Designing a nanobody against an antibiotic biosynthesis monooxygenase

The target was an antibiotic biosynthesis monooxygenase from the Bacteroidota/Chlorobiota group.

Target sequence: MGSPLVRIVRLTLRPDAVDAFREIFEKAAPVIRSSPGCISLELWADARFPNIVTTHSRWENAEALEHYRSSPFFRQTWARTKTLFAAPPFAASHVVAG

Starting nanobody, numbered sequentially along the chain: QVQLQESGGGLVQAGGSLRLSCAASGNTSNIFTMGWYRQAPGKERELVASIFLTGFPDYADSVKGRFTISRDNAKNTVYLQMNSLKPEDTAVYYCAALVIYSDDESGRNAGYIEYWGQGTQVTVSS

Structure prediction before any mutation:
């Protein structure tokens, strides 16, 4: 079995949208964790600015992540989440290098 | 289980309007979103519009500004108002409900289920 894929998504939310985002994440997180090939999911808040959040997730492979990202669940969750942004999101996939 | 009953399809000339309705019945308490998909002959089914319990709509780019989705929570019914219809809007329109479930945050017994209506034909003539 190859190295897991690590997905980092960093969001800059409007300051008044932090609670709304937390409600979305609370409902979505169990469903994301149940996705085939999802190993783990965490939500990180910036140590100083609570409106800057990061999701860190690990996936068995890129196909598992793409299957989740192609799902109607992801599309609808993301559509709602986008309404909360103050700046464009950053997202990138990584392999463990050391 | 959730059952979806669609209505409101038909034949209309280009530039005209139609209003689709979809009533949900059964175990509706865990519906996450409701919405409309469409499938034209020879094409894949595509999302047209969806709406959350809180009324947050999402639209496909091809219908923005022309279609409006709305929800009547008391009736568990969603509506799609389709204005300025074009021949390329011709398709079978399906109502869909996305239901989520979870026993805990671990995801051990969590997921989603999609329920579908029977489809209603919309035909836009030039």
């Amino acid at each position: 079995m190859g190295s897991p894929l690590v997905r980092i998504v960093r969001l800059t939310l409007r300051p008044d949208a932090v609670d709304a985002f937390r409600e979305i994440f609370e409902k979505a997180a169990p469903v994301i964790r149940s996705s085939p090939g999802c190993i783990s999911l965490e939500l990180w808040a910036d140590a100083r600015f609570p409106n800057i959040v990061t999701t860190h997730s690990r996936w068995e492979n890129a196909e598992a992540l793409e299957h989740y990202r192609s799902s109607p669940f992801f599309r609808q969750t993301w559509a709602r989440t986008k309404t909360l942004f103050a700046a464009p999101p950053f997202a990138a996939s990584h392999v463990v290098a050391g | 289980q959730v059952q979806l009953q669609e209505s409101g399809g038909g034949l209309v000339q280009a530039g005209g309007s139609l209003r689709l309705s979809c009533a949900a019945s059964g175990n509706t308490s865990n519906i996450f979103t409701m919405g409309w998909y469409r499938q034209a002959p020879g094409k894949e089914r595509e999302l047209v519009a969806s709406i959350f319990l809180t009324g947050f709509p999402d639209y496909a780019d091809s219908v923005k500004g022309r279609f409006t989705i709305s929800r009547d929570n008391a009736k568990n019914t969603v509506y799609l108002q389709m204005n300025s219809l074009k021949p390329e809007d011709t398709a079978v329109y399906y109502c869909a409900a996305l239901v989520i479930y979870s026993d805990d945050e671990s995801g051990r017994n969590a997921g989603y289920i999609e329920y579908w209506g029977q489809g209603t034909q919309v035909t836009v003539s030039s």

Every structure and outcome here was computed, and none was confirmed by experiment.

The first candidate changed the nanobody's phenylalanine 32 to tyrosine in CDR1 and glutamate 105 to serine in CDR3. The result was a large predicted gain. Phe32 had rested against the target's Phe73; tyrosine kept that contact, reached Lys27 and formed a hydrogen bond to Thr77. Position 105 bonded to the target's Arg33 through its backbone both before and after. Elsewhere, the nanobody's Phe56 met the target's Thr83, and its Tyr112 met Ser71. The added hydroxyl at 32 was a plausible contributor, though the mutations were not tested apart. Both were carried forward.

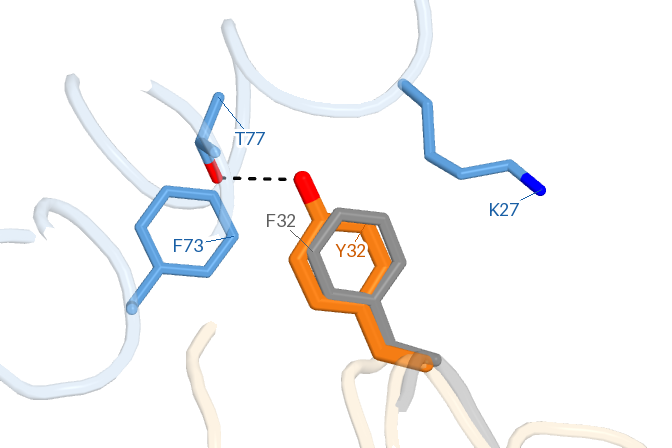
Phenylalanine 32 to tyrosine, with the old side chain in gray, the new one in orange and the target's Lys27, Phe73 and Thr77 in blue. The close-ups each come from a single predicted structure, whose polar contacts are dashed; the text counts only contacts that most of the models share.

Changing phenylalanine 52 to threonine in CDR2 made predicted affinity decrease sharply. The ring had lain against Gln76 and Arg80 on a target helix, whereas threonine made no lasting contact. It was probably too short to cover the stems of those long polar side chains.

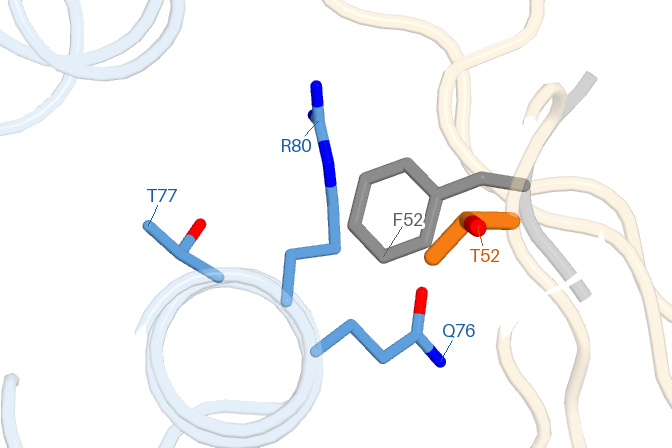
Phenylalanine 52 to threonine, near the target's Gln76, Thr77 and Arg80.

At the same position, phenylalanine 52 to tyrosine gave a predicted loss. Tyrosine kept the contacts with the target's Gln76 and Arg80 and added a hydrogen bond to the Gln76 backbone, so the contacts alone did not explain the result. Perhaps the bond failed to repay the cost of stripping water from the hydroxyl. Phe52 stayed.

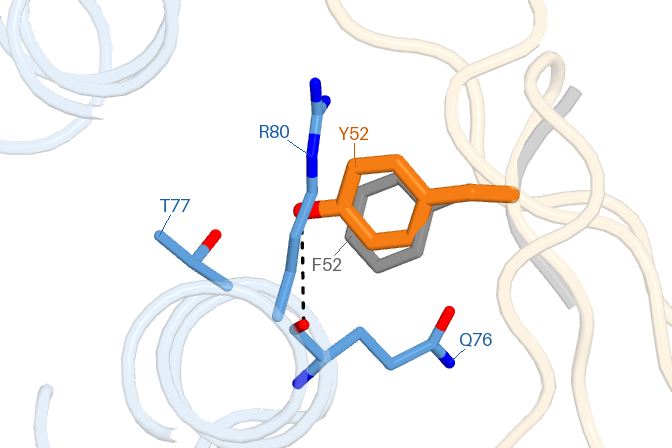
Phenylalanine 52 to tyrosine, beside the target's Gln76, Thr77 and Arg80.

Glutamate 114 to methionine, in CDR3, was predicted to be advantageous. Glutamate had sat against the target's Pro72, which methionine only grazed, and a backbone hydrogen bond appeared between the nanobody's Tyr59 and the target's Arg75. Removing a charge from beside a nonpolar proline may have mattered more than close packing. Met114 joined the best design so far.

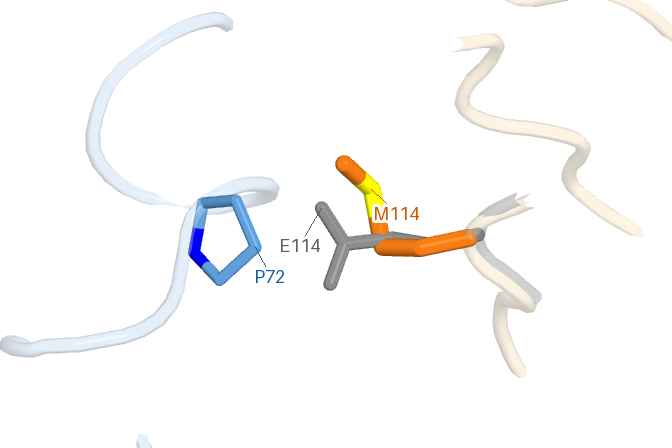
Glutamate 114 to methionine, next to the target's Pro72.

Predicted affinity decreased when tyrosine 32 went back to phenylalanine and serine 105 changed to leucine. The ring at 32 still met the target's Phe73 but lost its hydrogen bond to Thr77. Neither serine nor leucine at 105 held a steady contact in this comparison. That pointed toward the tyrosine hydroxyl being useful, although a cost from leucine could not be excluded.

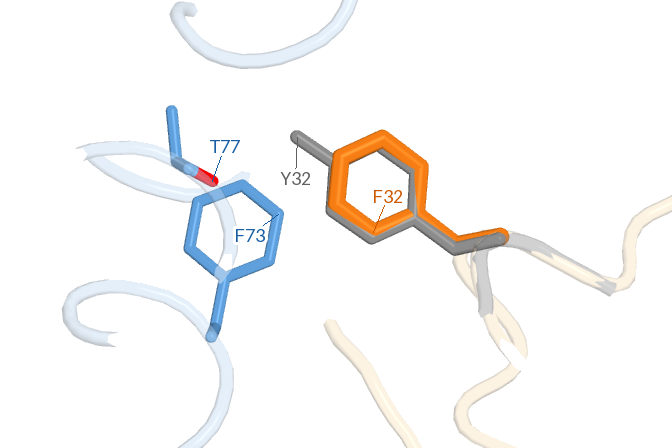
Tyrosine 32 to phenylalanine, with the target's Phe73 and Thr77.

The next candidate paired leucine 98 to isoleucine with methionine 114 to tyrosine, both in CDR3, and brought a large predicted loss. Leu98 had touched the target's Pro72 and Phe73, but isoleucine reached only Pro72. Tyr114 settled against that proline, while the nanobody's Tyr112 lost contact with it and with Ser71. The earlier branching of isoleucine, the bulk of the new ring, or both may have upset this closely fitted patch.

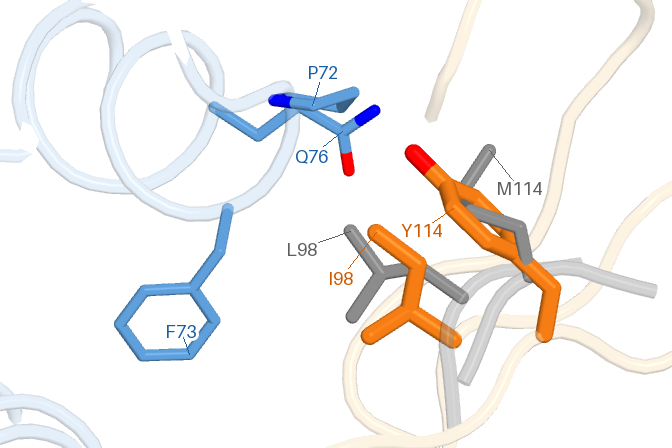
Leucine 98 to isoleucine and methionine 114 to tyrosine, near the target's Pro72, Phe73 and Gln76.

Glycine 111 to arginine, also in CDR3, was predicted to be tolerated, with no real change. Glycine had brushed the target's Val31 and Ser34, and arginine found no stable partner. Its neighbors adjusted: Asn109 formed a hydrogen bond to the target's Ser34, Ala110 gained a backbone bond to Pro30 and a contact with Val31, and Tyr112 let go of Ser71. These shifts apparently balanced out, and the mutation was not kept.

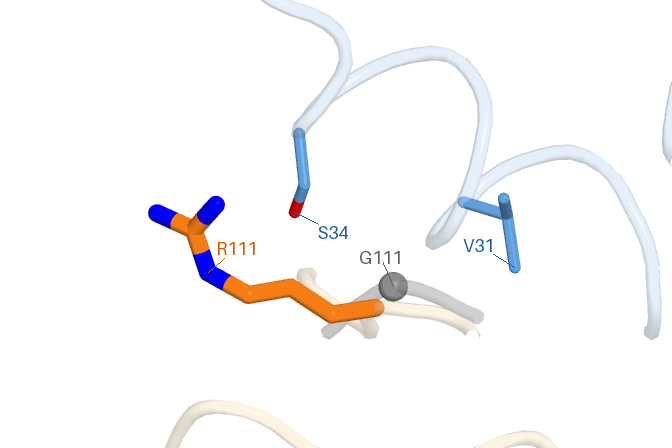
Glycine 111 to arginine, near the target's Val31 and Ser34.

Together, threonine 33 to aspartate in CDR1 and serine 102 to threonine in CDR3 were predicted to be very damaging. Aspartate still touched the target's Gln76 but lacked the hydrogen bond that threonine had made, and the nanobody's Ser50 bonded to Gln76 instead. Thr102 lost serine's contact with the target's Pro30. A charge at the interface without a partner could have been costly, but either mutation might have been responsible.

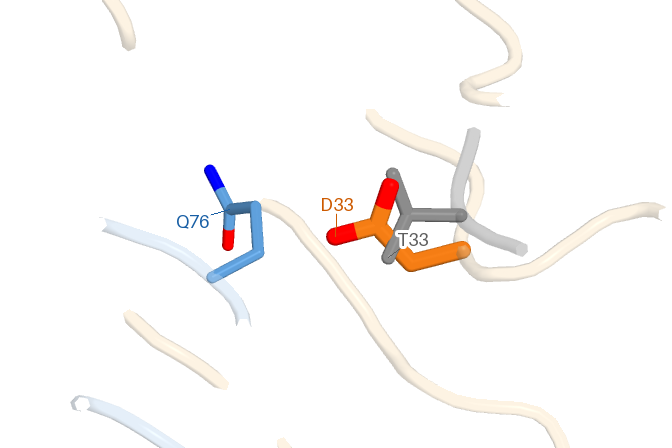
Threonine 33 to aspartate, beside the target's Gln76.

Aspartate 58 to glutamine in CDR2, combined with serine 105 to aspartate, produced a steep predicted loss. Asp58 had formed a salt bridge with the target's Arg75 and touched Ala79. The nanobody now adopted a different pose, with Gln58 against the target's Pro36, while position 105 remained without a steady contact. The salt bridge, which neutral glutamine cannot make, may have helped fix the original orientation.

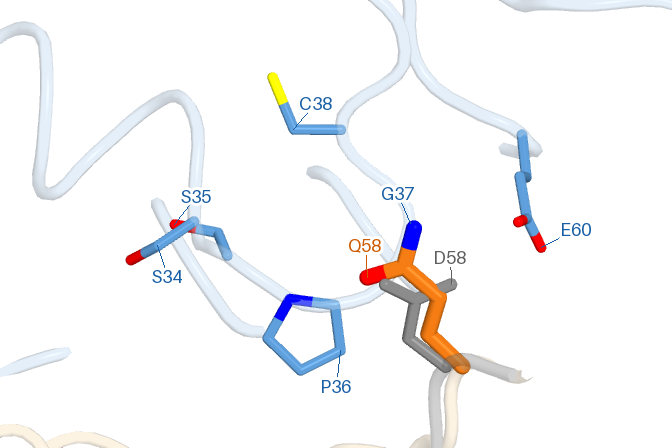
Aspartate 58 to glutamine, with the earlier nanobody laid onto the new pose near the target's Ser34, Ser35, Pro36, Gly37, Cys38 and Glu60.

Predicted affinity held level with threonine 54 to serine in CDR2 and serine 106 to alanine in CDR3. Position 54 gave up a faint contact with the target's Arg80, and position 106 picked up an equally faint one with Arg33. Both seemed to lie at the fringe of the interface, and neither mutation was retained.

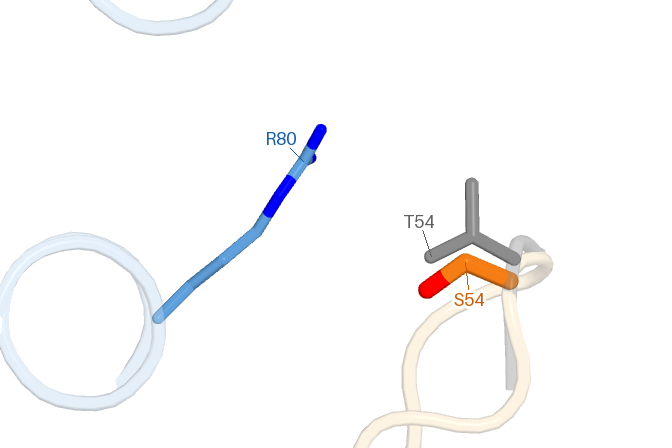
Threonine 54 to serine, near the target's Arg80.

Tyrosine 112 to arginine, in CDR3, caused a large predicted loss. Tyrosine had lain across the target's Ser71, Pro72 and Phe73. With arginine, the nanobody could not be placed reliably, so its new contacts were unknown. A flexible, charged side chain was probably a poor substitute for a ring on this largely nonpolar surface.

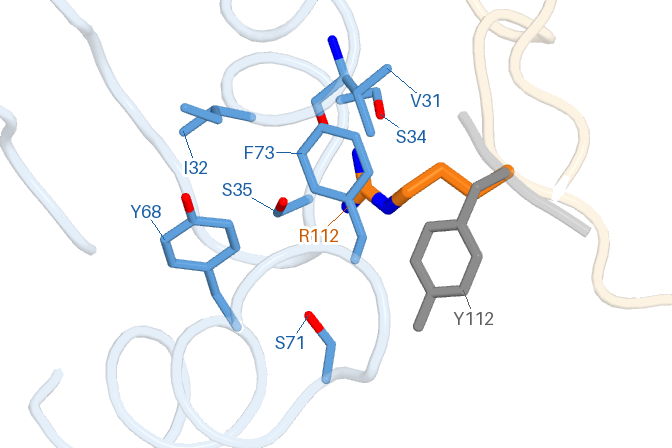
Tyrosine 112 to arginine, laid onto the earlier design's pose among target residues including Val31, Ser34, Tyr68, Ser71 and Phe73.

A candidate with aspartate 104 to valine and glycine 111 to phenylalanine, both in CDR3, was predicted to be neutral and was set aside. Neither new side chain engaged the target. Much as with arginine at 111, the nanobody's Asn109 and Ala110 gained hydrogen bonds to the target's Ser34 and Pro30, and Tyr112 left Ser71. The nanobody's Arg108 also came near the target's Arg33, where repulsion may have offset some benefit.

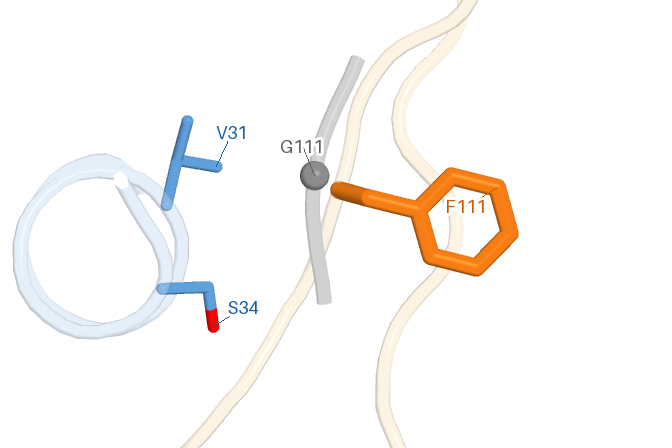
Glycine 111 to phenylalanine, near the target's Val31 and Ser34.

On its own, aspartate 104 to serine left predicted affinity essentially unchanged. Neither residue made a lasting contact with the target, which suggested that this position faced solvent. Asp104 remained.

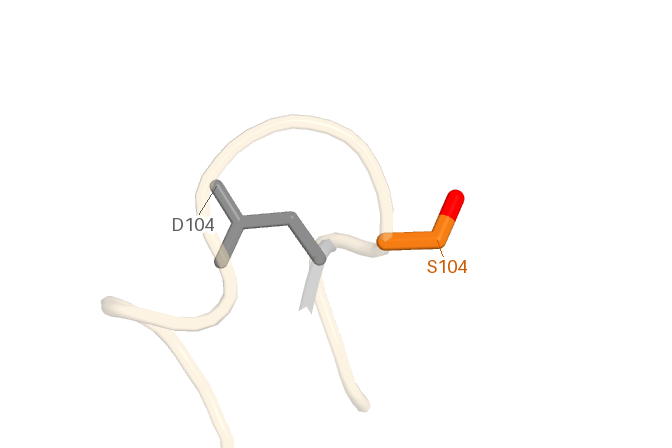
Aspartate 104 to serine, with no target residue close enough to be drawn.

Leucine 98 to threonine and alanine 110 to isoleucine, both in CDR3, decreased predicted affinity substantially. Thr98 left the target's Pro72 and Phe73 for a hydrogen bond with Gln76, and the nanobody's Tyr112 again came away from Ser71 and Pro72. Ile110 preserved alanine's contact with the target's Pro30 and its backbone bond to Ser34, and added Val31. The weakened nonpolar patch looked the likelier cause, though neither replacement of Leu98 was tested alone.

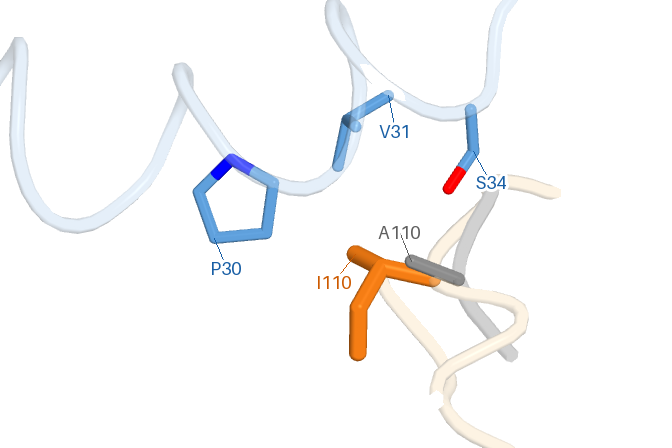
Alanine 110 to isoleucine, with the target's Pro30, Val31 and Ser34.

Tyrosine 32 to isoleucine with aspartate 58 to phenylalanine was predicted to be severely damaging. No dependable model of the complex emerged. The pair removed both the ring that had engaged the target's Phe73 and Thr77 and the charge that had paired with Arg75, so their separate costs could not be judged.

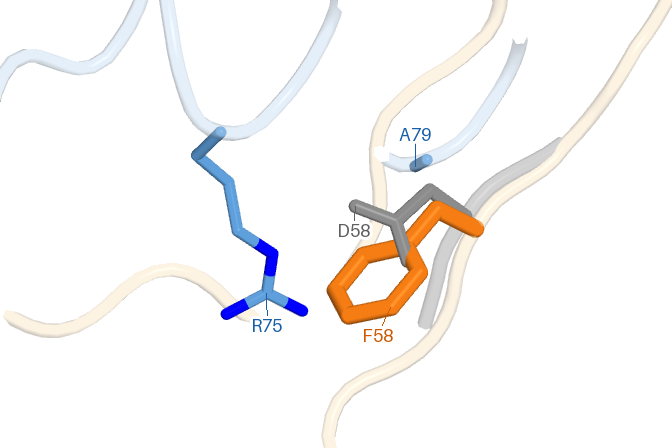
Aspartate 58 to phenylalanine, laid onto the earlier design's pose beside the target's Arg75 and Ala79.

Phenylalanine 56 to arginine in CDR2, along with serine 105 to tyrosine, led to a large predicted loss. Phe56 had covered the target's Ala79, Arg80 and Thr83, and arginine held none of them. Position 105 had no steady contact either way, and the nanobody's Tyr112 slipped from the target's Ser71. Losing the ring and putting a positive charge near Arg80 offered a plausible explanation, although Tyr105 may have contributed.

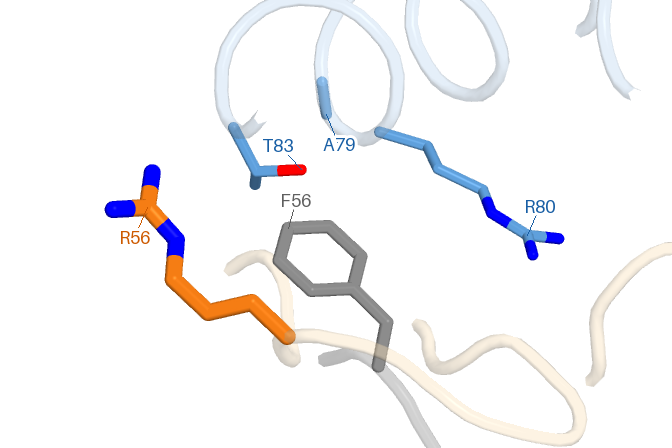
Phenylalanine 56 to arginine, near the target's Ala79, Arg80 and Thr83.

Threonine 54 to phenylalanine was predicted to be tolerated, without improving anything. The ring made no stable contact where threonine had skimmed the target's Arg80, and the nanobody's Phe56 lost touch with Ala79. Extra bulk seemed to have nothing to grip here, and it was not kept.

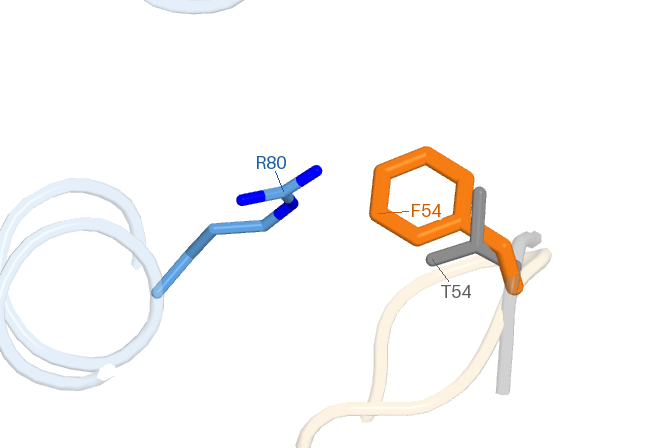
Threonine 54 to phenylalanine, near the target's Arg80.

Changing leucine 53 to serine and threonine 54 to alanine in CDR2 increased predicted affinity. The contacts did not explain why. Position 53 had no steady contact before or after, Ala54 lost the faint touch on the target's Arg80, and the nanobody's Phe56 and Tyr112 released Ala79 and Ser71, respectively. Smaller side chains may have let the loop settle more comfortably. Both mutations entered the best design so far.

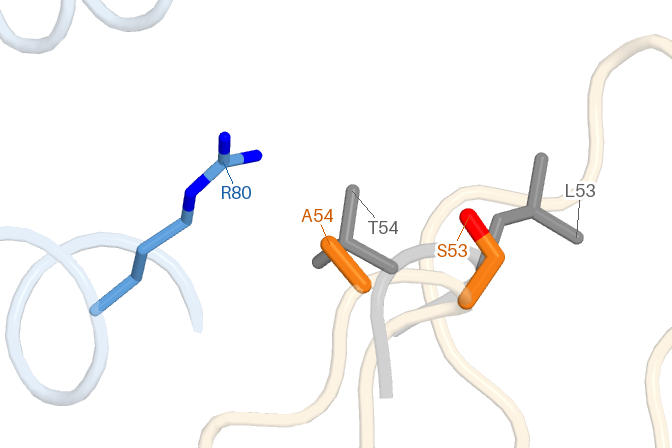
Leucine 53 to serine and threonine 54 to alanine, near the target's Arg80.

Phenylalanine 52 to tyrosine, this time with isoleucine 100 to valine in CDR3, gave a predicted loss. Tyr52 still lay against the target's Gln76 and Arg80 and formed hydrogen bonds to the backbone of Gln76 and Thr77. Val100 kept isoleucine's contacts with the target's Val31 and Phe73, and the nanobody's Tyr32 reached Lys27. The contacts again showed no obvious fault, but the result agreed with the earlier loss from Tyr52 alone. Neither mutation was kept.

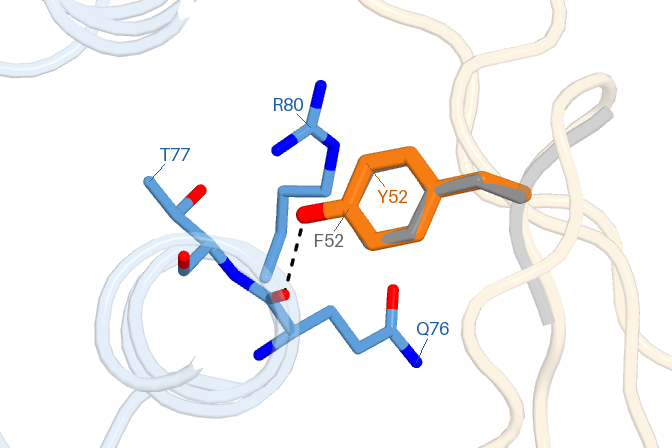
Phenylalanine 52 to tyrosine, with the target's Gln76, Thr77 and Arg80.

The best design overall carried Tyr32, Ser53, Ala54, Ser105 and Met114. It showed a large predicted gain over the starting nanobody, and its interface was modelled with confidence.

Final sequence: QVQLQESGGGLVQAGGSLRLSCAASGNTSNIYTMGWYRQAPGKERELVASIFSAGFPDYADSVKGRFTISRDNAKNTVYLQMNSLKPEDTAVYYCAALVIYSDDSSGRNAGYIMYWGQGTQVTVSS

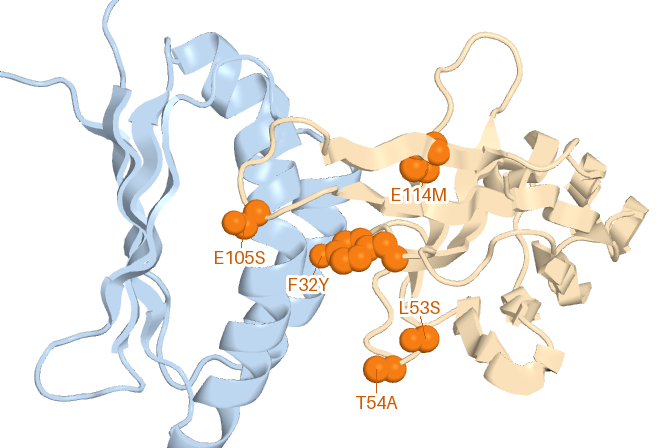
The whole final complex, with the target in pale blue, the nanobody in pale orange and the side chains that differ from the start as orange spheres.

Against this target, the predictions favored nonpolar cover for Pro72, Phe73 and Val31. The nanobody supplied it with Leu98, Ile100 and the ring of Tyr112, with uncharged Met114 at the edge. Tyrosine suited position 32, where it could meet the target's Phe73 and bond to Thr77. Along the target helix from Arg75 to Thr83, the favored nanobody residues were a hydrogen-bonding threonine at 33 for Gln76, phenylalanines at 52 and 56 around Arg80, and a negative aspartate at 58 for Arg75. Ser102 and Ala110 rested by the target's Pro30, while the nanobody's backbone bonded to Arg33 and Ser34.

The clearest things to avoid, by these predictions, were threonine or tyrosine at nanobody position 52 and arginine at 112. Replacing Thr33, Phe56, Asp58 or Leu98 also looked costly, though only in paired mutations. Positions 54, 104, 106 and 111 tolerated change, and small residues at 53 and 54 were favored together. An added hydrogen bond did not by itself guarantee a predicted gain; the best candidates kept the aromatic and nonpolar core in place.